# Mutations in a nanobody designed against a Thomasclavelia spiroformis macro domain

The nanobody covers a patch of loops and adjoining helix on a macro domain-containing protein from Thomasclavelia spiroformis. The patch combines exposed tyrosines with a glycine-rich stretch and several polar or charged side chains. All structures and binding effects described here come from computation, not from measurement.

Target sequence, possibly one domain of the protein: MGFKIINGDITEIESDAIVNAANSYLRQGGGVCGAIFNKAGAKELQNECDQKGYCKPGEAIITKGYNLKAKYIIHAVGSDLS

Starting nanobody sequence: QVQLQESGGGLVQAGGSLRLSCAASGRTVSELFMGWYRQAPGKERELVATINTRGRTYYADSVRGRFTIARDNAKNTVYLQMNSLNPEDTAVYYCNAASFDGPDFEDREYWGQGTQVTVSS

Predicted complex (target, then binder):
């Protein structure tokens, strides 16, 4: 079992999961977060994120990938992203 | 512009209860991510509880089962009911509001001035 490092658009990667640099409130942001939400389907993804509620810094939650090629999204909240 | 005013803090004996209030102006609390944080002397500010725009609540492990966050849209106020208080709950409690509905999903946060809660043994 291993992992791969690839150069490419994260929203187009075929994988079991991709990682989103999330905020604690699990809201659509700008940049890579915004691109992930837009490609996945922002309304549907935001609805699942709102049902999760909150994710404190240093933790992560998982959602469906929706329209992404990846099956799941790992929403990871960094402690230094405030 | 959102302004937040906390009230309800004070001195209480261990095992007692207090209810904090956070009155908001400028925006309705149902449109905001509302929360309570606390800071004890010499410690970092820590999350206590949040309620999102859909009403989903979250609690820090240290207060789960003892504290309840609630929203009253008619009064534009968020409450923190604190039961079974112990001396480790002594801190300044801050109301927080966040929104993400600005241009380009710009986040904004607002803080109250804080209210002191002191739990004596």
């Amino acid at each position: 079992m291993g992992f791969k490092i690839i150069n490419g658009d994260i929203t187009e990667i075929e994988s079991d999961a991709i990682v989103n640099a999330a905020n604690s409130y699990l809201r659509q942001g700008g940049g890579v977060c915004g691109a992930i939400f837009n490609k996945a389907g922002a309304k549907e993804l935001q609805n699942e994120c709102d049902q999760k509620g909150y994710c404190k810094p240093g933790e992560a939650i998982i959602t469906k990938g929706y329209n992404l090629k990846a099956k799941y999204i790992i929403h990871a909240v960094g402690s230094d992203l405030s | 512009q959102v302004q937040l005013q906390e009230s309800g803090g004070g001195l209480v004996q261990a095992g007692g209860s207090l209810r904090l209030s956070c009155a908001a102006s400028g925006r309705t609390v149902s449109e905001l991510f509302m929360g309570w944080y606390r800071q004890a002397p010499g410690k970092e500010r820590e999350l206590v509880a949040t309620i999102n725009t859909r009403g989903r609540t979250y609690y820090a492990d240290s207060v789960r089962g003892r504290f309840t966050i609630a929203r009253d849209n008619a009064k534009n106020t968020v409450y923190l009911q604190m039961n079974s208080l112990n001396p480790e709950d002594t801190a300044v409690y801050y109301c927080n509001a966040a929104s993400f509905d600005g241009p380009d999903f710009e986040d904004r946060e607002y803080w109250g001035q804080g209210t002191q809660v002191t739990v004596s043994s």

Residues are numbered sequentially along each chain, without an antibody numbering scheme. Target Y25 is approached by binder F33 in CDR1, Y37 in the framework, and N96, A98, F100 and E109 in CDR3. Target Y54 meets binder L47, T50 and Y58, while CDR2 also reaches the helix bearing target D50 and Q51. All mutations are in the binder. Each variant is built on and compared with the running best, initially the starting design.

(1) R54N/F105G is strongly disfavored by the calculation. In the starting design, R54 in CDR2 hydrogen-bonds to target N47 and rests against D50, while F105 in CDR3 covers target Q28 and G29. Both side chains become smaller, and the variant has no reliable placement on the target. The effects of the two mutations cannot be separated.

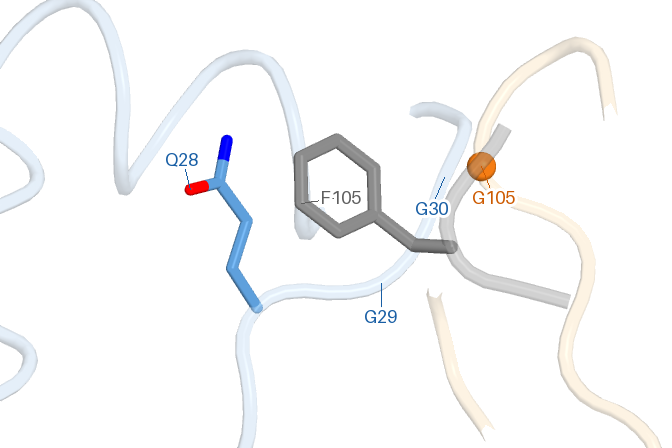
F105G near target Q28, G29 and G30, with the old side chain in gray, the new one in orange and target residues in blue. Here and below, any dashes link polar atoms that lie close in one sampled model; some don't hold up in repeat predictions, and the text doesn't count them.

(2) Y58M is less likely to bind, by the model. The CDR2 tyrosine lies against target Y54, and with methionine in its place the complex is no longer modelled with confidence. A flexible chain is probably a poor substitute for a flat ring beside this aromatic residue.

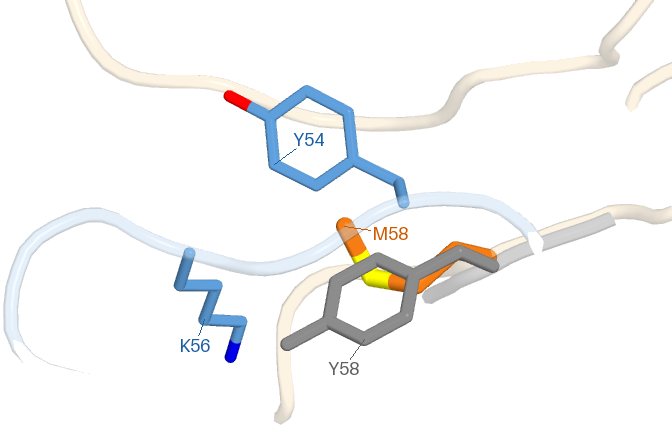
Y58M beside target Y54 and K56.

(3) The calculation favors T53I/R54P, which becomes the running best. T53 has no stable contact, whereas I53 grazes target R27. P54 keeps the contact with target D50 but gives up the arginine's hydrogen bond to N47. Elsewhere, binder F33 trades target R27 for Y54, binder R56 settles against target Q51, and binder N96 loses its hydrogen bond to Y25. Proline may stiffen CDR2 while isoleucine adds nonpolar surface, but neither is tested alone.

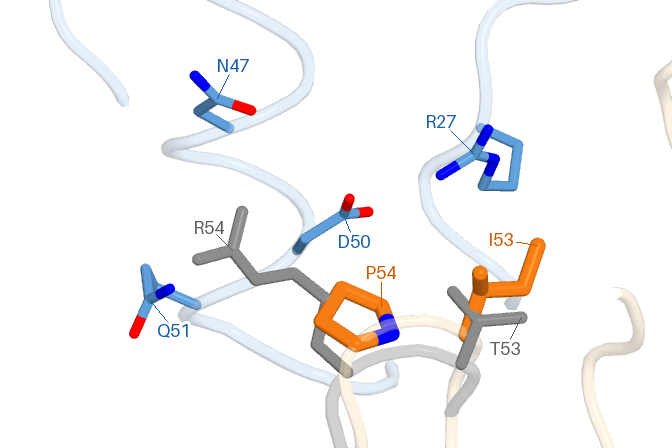
T53I and R54P with target R27, N47, D50 and Q51.

(4) R56D/A98L is far less likely to bind, by the model, and yields no dependable complex. In the running best, R56 in CDR2 hydrogen-bonds to target Q51 and contacts G53, and A98 in CDR3 sits against target Y25. Aspartate brings negative charge near target D50, and leucine may crowd Y25. Either could account for the result.

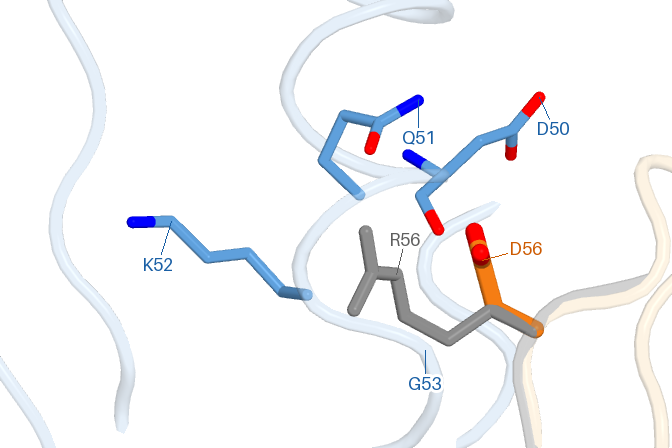
R56D, overlaid on the earlier design's pose, near target D50, Q51, K52 and G53.

(5) F33P is favored by the calculation and is carried forward. The CDR1 phenylalanine touches target Y25 and Y54, whereas proline touches Y25 and R27. Binder I53 now rests fully against R27, and binder Y37 and N96 hydrogen-bond to Y25, although E109 no longer does. As the only mutation, proline accounts for the gain. Its compact, nonpolar ring plausibly lets the neighboring residues close around Y25.

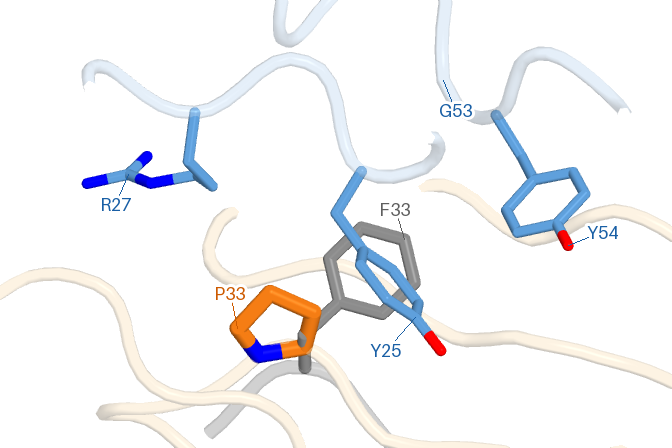
F33P among target Y25, R27, G53 and Y54.

(6) The calculation strongly disfavors P33D/N52D. The mutations remove the proline that meets target Y25 and R27 and the CDR2 amide that hydrogen-bonds to the backbone of target D50. No trustworthy binding mode remains. Aspartate at 33 may be costly to bury against a ring, and at 52 it cannot donate a side-chain hydrogen bond and faces an acidic neighbor.

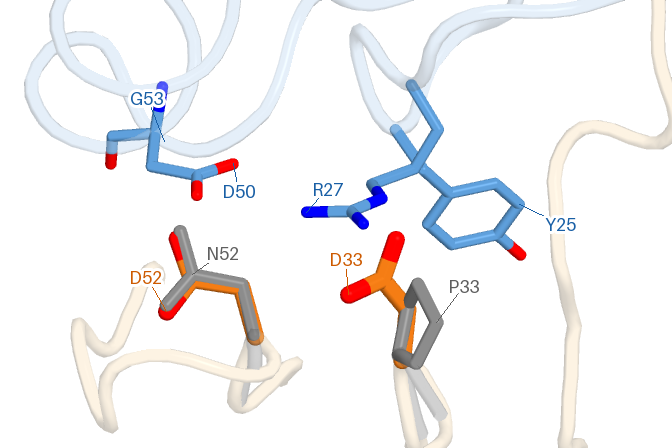
P33D and N52D, overlaid on the earlier design's pose, with target Y25, R27, D50 and G53.

(7) R56I/F105G is more likely to bind, by the model, and replaces the running best. I56 stays against target Q51 but loses the arginine's backbone hydrogen bond there and its contact with G53. F105 lies on target G29, while G105 only brushes G30. The shrinking contacts do not explain the gain, though isoleucine may be cheaper to bury than arginine. F105G also occurs in variant 1, so its effect there depends on the accompanying mutation or the background.

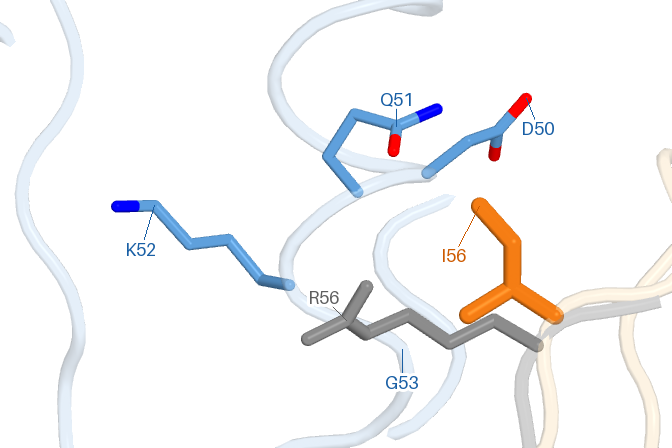
R56I beside target D50, Q51, K52 and G53.

(8) I53D/F100Y is disfavored by the calculation. Isoleucine rests against target R27, but aspartate hardly reaches it despite the opposite charge. In CDR3, Y100 preserves the phenylalanine's contacts with target N23, Y25 and R27. Binder T50, P103 and D107 gain contacts with target Y25, G34 and G29, respectively, without rescuing the variant. Weaker packing at 53 is a plausible cause, but the added hydroxyl at 100 may also contribute.

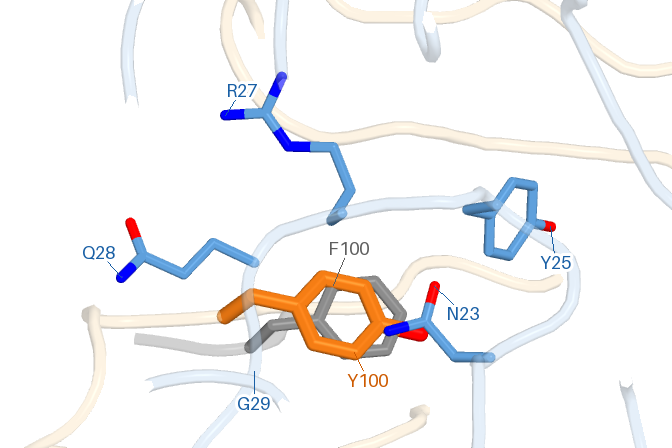
F100Y with target N23, Y25, R27, Q28 and G29.

(9) By the model, Y58N/N96Y is less likely to bind. N58 still touches target Y54, though with a smaller, polar side chain. In CDR3, Y96 leans on target Y25 in place of the asparagine's hydrogen bond, and binder Y37 loses a hydrogen bond to Y54. The contacts around both target tyrosines change, and either change could be responsible.

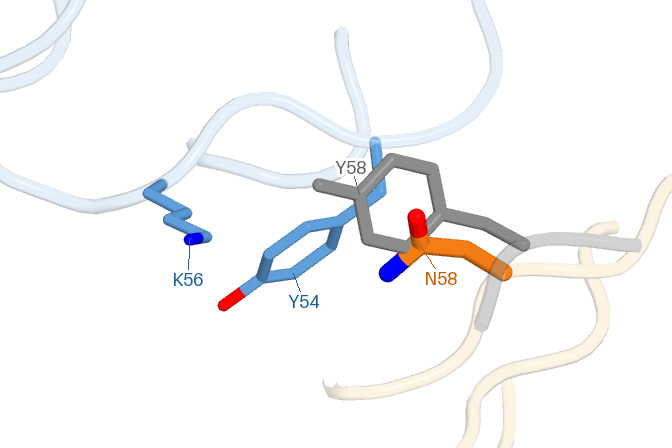
Y58N next to target Y54 and K56.

(10) The calculation is essentially indifferent to I56F, and I56 is retained. Phenylalanine keeps the contact with target Q51 and extends to D50, without a clear benefit. This position appears to accept either a branched or an aromatic hydrophobic side chain against the helix.

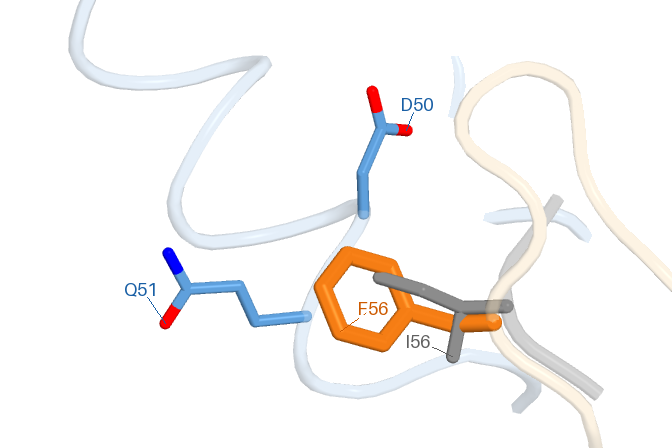
I56F against target D50 and Q51.

(11) P33R/A98R is heavily disfavored by the calculation. Both original residues are small and lie against target Y25, with P33 also meeting R27. With arginines at these positions, the model cannot place the binder with confidence. The long side chains probably overfill the space around Y25 and bring positive charge close to R27.

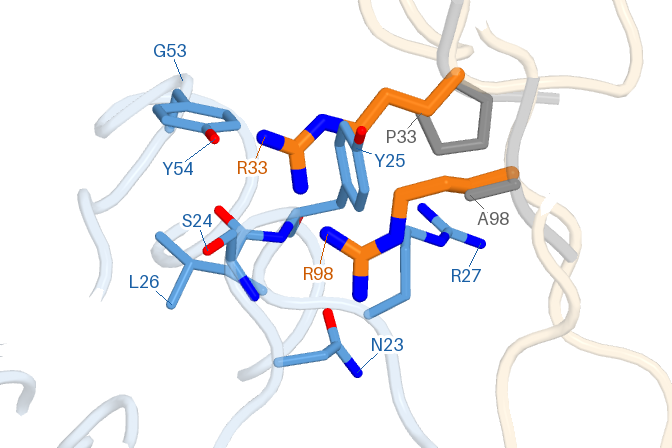
P33R and A98R, overlaid on the earlier design's pose, around target N23, Y25, R27 and Y54.

(12) P54R/I56R is much less likely to bind, by the model. It restores the starting arginines of CDR2 together with their contacts. R54 hydrogen-bonds to target N47 and stays against D50, while R56 hydrogen-bonds to the Q51 backbone and touches Q51 and G53. The added bonds do not explain the loss. They may fail to repay the cost of desolvating and ordering long, charged side chains.

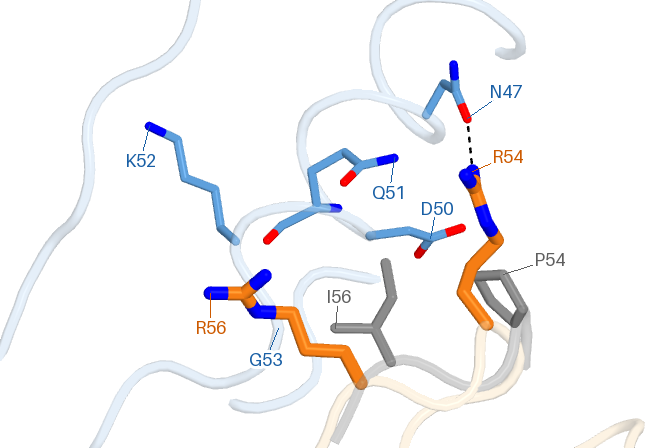
P54R and I56R with target N47, D50, Q51, K52 and G53.

(13) The calculation disfavors Y58L/E109M. Leucine makes only marginal contact with target Y54, where tyrosine sits firmly, and binder P33 loses its contact with target R27. Position 109 in CDR3 only skims target Y25 as either glutamate or methionine. Loss of the ring at 58 is the more evident explanation and agrees with variant 2.

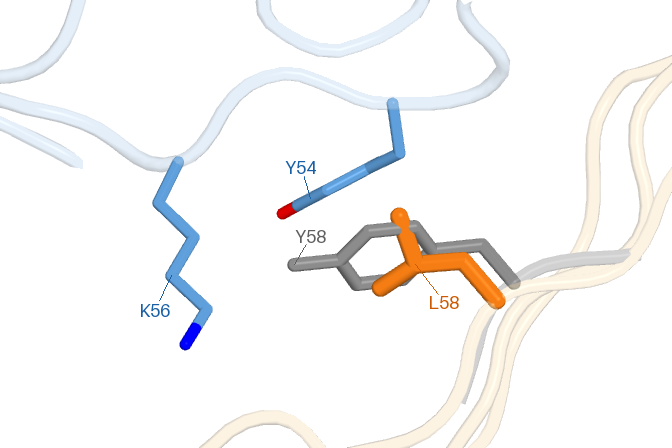
Y58L near target Y54 and K56.

(14) Y58L/G105A is strongly disfavored by the calculation. Leucine does lie against target Y54 here, but binder P33 again loses R27. A105 lacks the glycine's light contact with target G30, while binder D107 gains a contact with G29 and a hydrogen bond to the G30 backbone. The larger loss than in variant 13 could reflect an altered CDR3 conformation, although the variants also differ at 109.

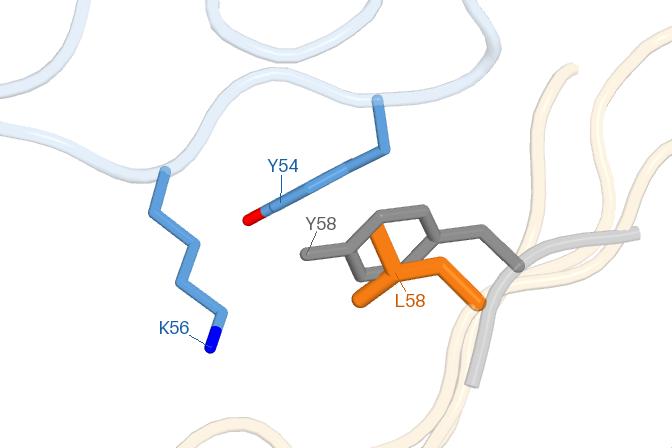
Y58L alongside target Y54 and K56.

(15) N52K/F100H is far less likely to bind, by the model, and its position on the target is uncertain. N52 hydrogen-bonds to the backbone of target D50, and lysine may be too long to reproduce that geometry, whatever its attraction to the acid. F100 spans target N23, Y25 and R27, where histidine offers a smaller, more polar ring. Their separate contributions are unresolved.

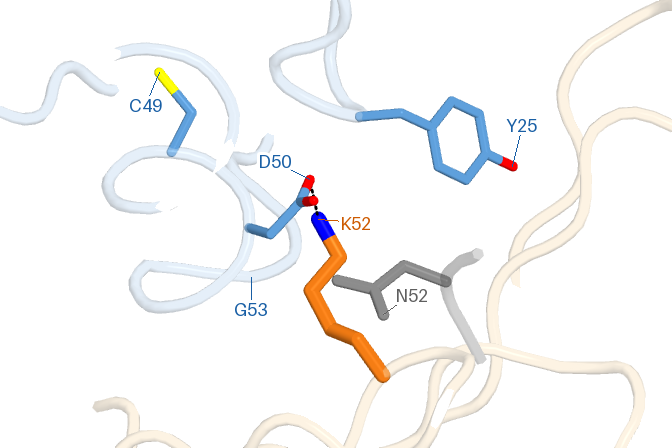
N52K near target Y25, C49, D50 and G53.

(16) The calculation strongly disfavors P33Y. Tyrosine contacts target Y25 and R27 just as proline does, but binder I53 loses its hold on R27. The larger ring may displace its neighbor, or CDR1 may need the backbone constraint of proline. Together with variant 5, this single mutation shows that proline is preferred to either aromatic residue tested here.

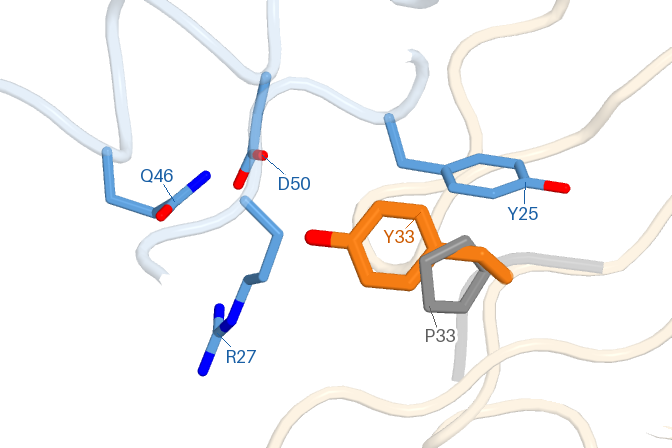
P33Y with target Y25, R27, Q46 and D50.

(17) By the model, I53T/I56R is much less likely to bind. Threonine only grazes target R27, against which isoleucine fits closely. R56 regains its hydrogen bond to the backbone of target Q51 and its contact with G53. This variant shares I56R and a large loss with variant 12, which suggests that arginine is unfavorable at 56, although neither variant isolates it.

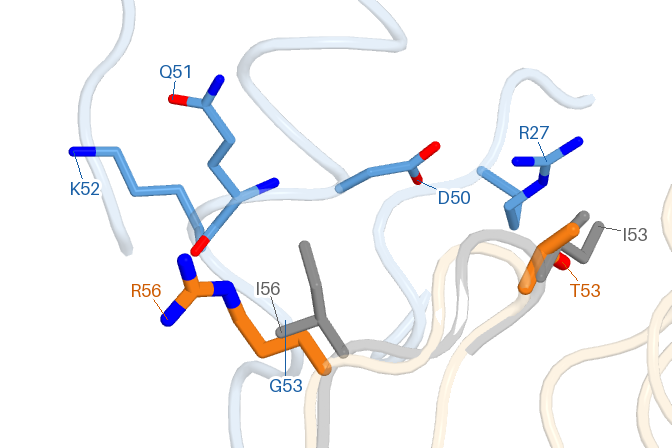
I53T and I56R with target R27, D50, Q51, K52 and G53.

(18) I53Y/F100W is sharply disfavored by the calculation. Y53 makes only glancing contacts with target R27 and D50, in place of the isoleucine's closer fit to R27. W100 keeps R27 but loses the phenylalanine's contacts with target N23 and Y25. Both side chains are larger yet engage the target less well, suggesting a mismatch in shape.

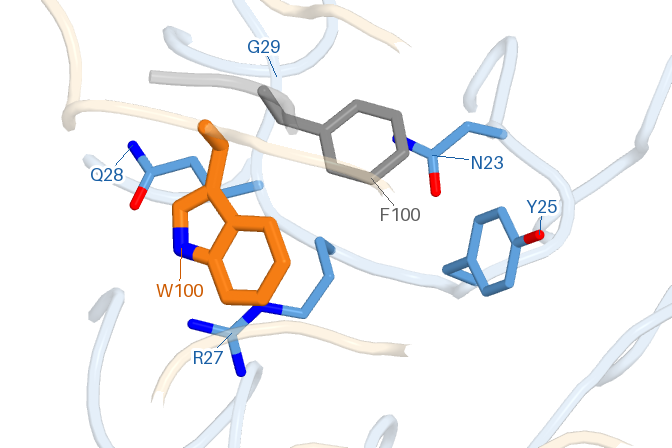
F100W beside target N23, Y25, R27, Q28 and G29.

The best design overall is variant 7, which carries F33P/T53I/R54P/R56I/F105G. It is far more likely to bind than the starting design, by the model, and its predicted interface is of moderate confidence.

Final nanobody sequence: QVQLQESGGGLVQAGGSLRLSCAASGRTVSELPMGWYRQAPGKERELVATINIPGITYYADSVRGRFTIARDNAKNTVYLQMNSLNPEDTAVYYCNAASFDGPDGEDREYWGQGTQVTVSS

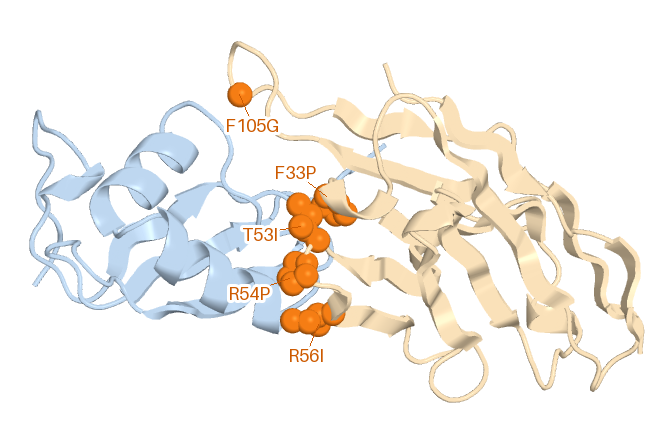
The whole final complex, with the target in pale blue, the binder in pale orange and side chains that differ from the start as orange spheres.

The predictions favor a binder that fits closely around the target's two tyrosines. Target Y25 is met by compact residues at binder positions 33 and 98, proline and alanine, and by hydrogen bonds from Y37 and N96. Binder F100 spans target N23, Y25 and R27, with P33 and I53 adding nonpolar contact to R27. Target Y54 is held by binder Y37, L47, T50 and Y58, and every variant that replaces the ring at 58 is disfavored.

Along the target helix, the favored arrangement is a short hydrogen-bonding side chain at binder 52 for the D50 backbone, proline at 54, and a hydrophobic residue at 56 against Q51, either isoleucine or phenylalanine. A large side chain at 105 appears dispensable.

The predictions argue against aromatic bulk at 33. With less certainty, because these mutations are tested in pairs, they also argue against charge at 33, 52 or 56, larger residues at 98, and replacement of I53 or F100. On this surface, close nonpolar fit appears to matter more than the extra hydrogen bonds that long, charged side chains can make.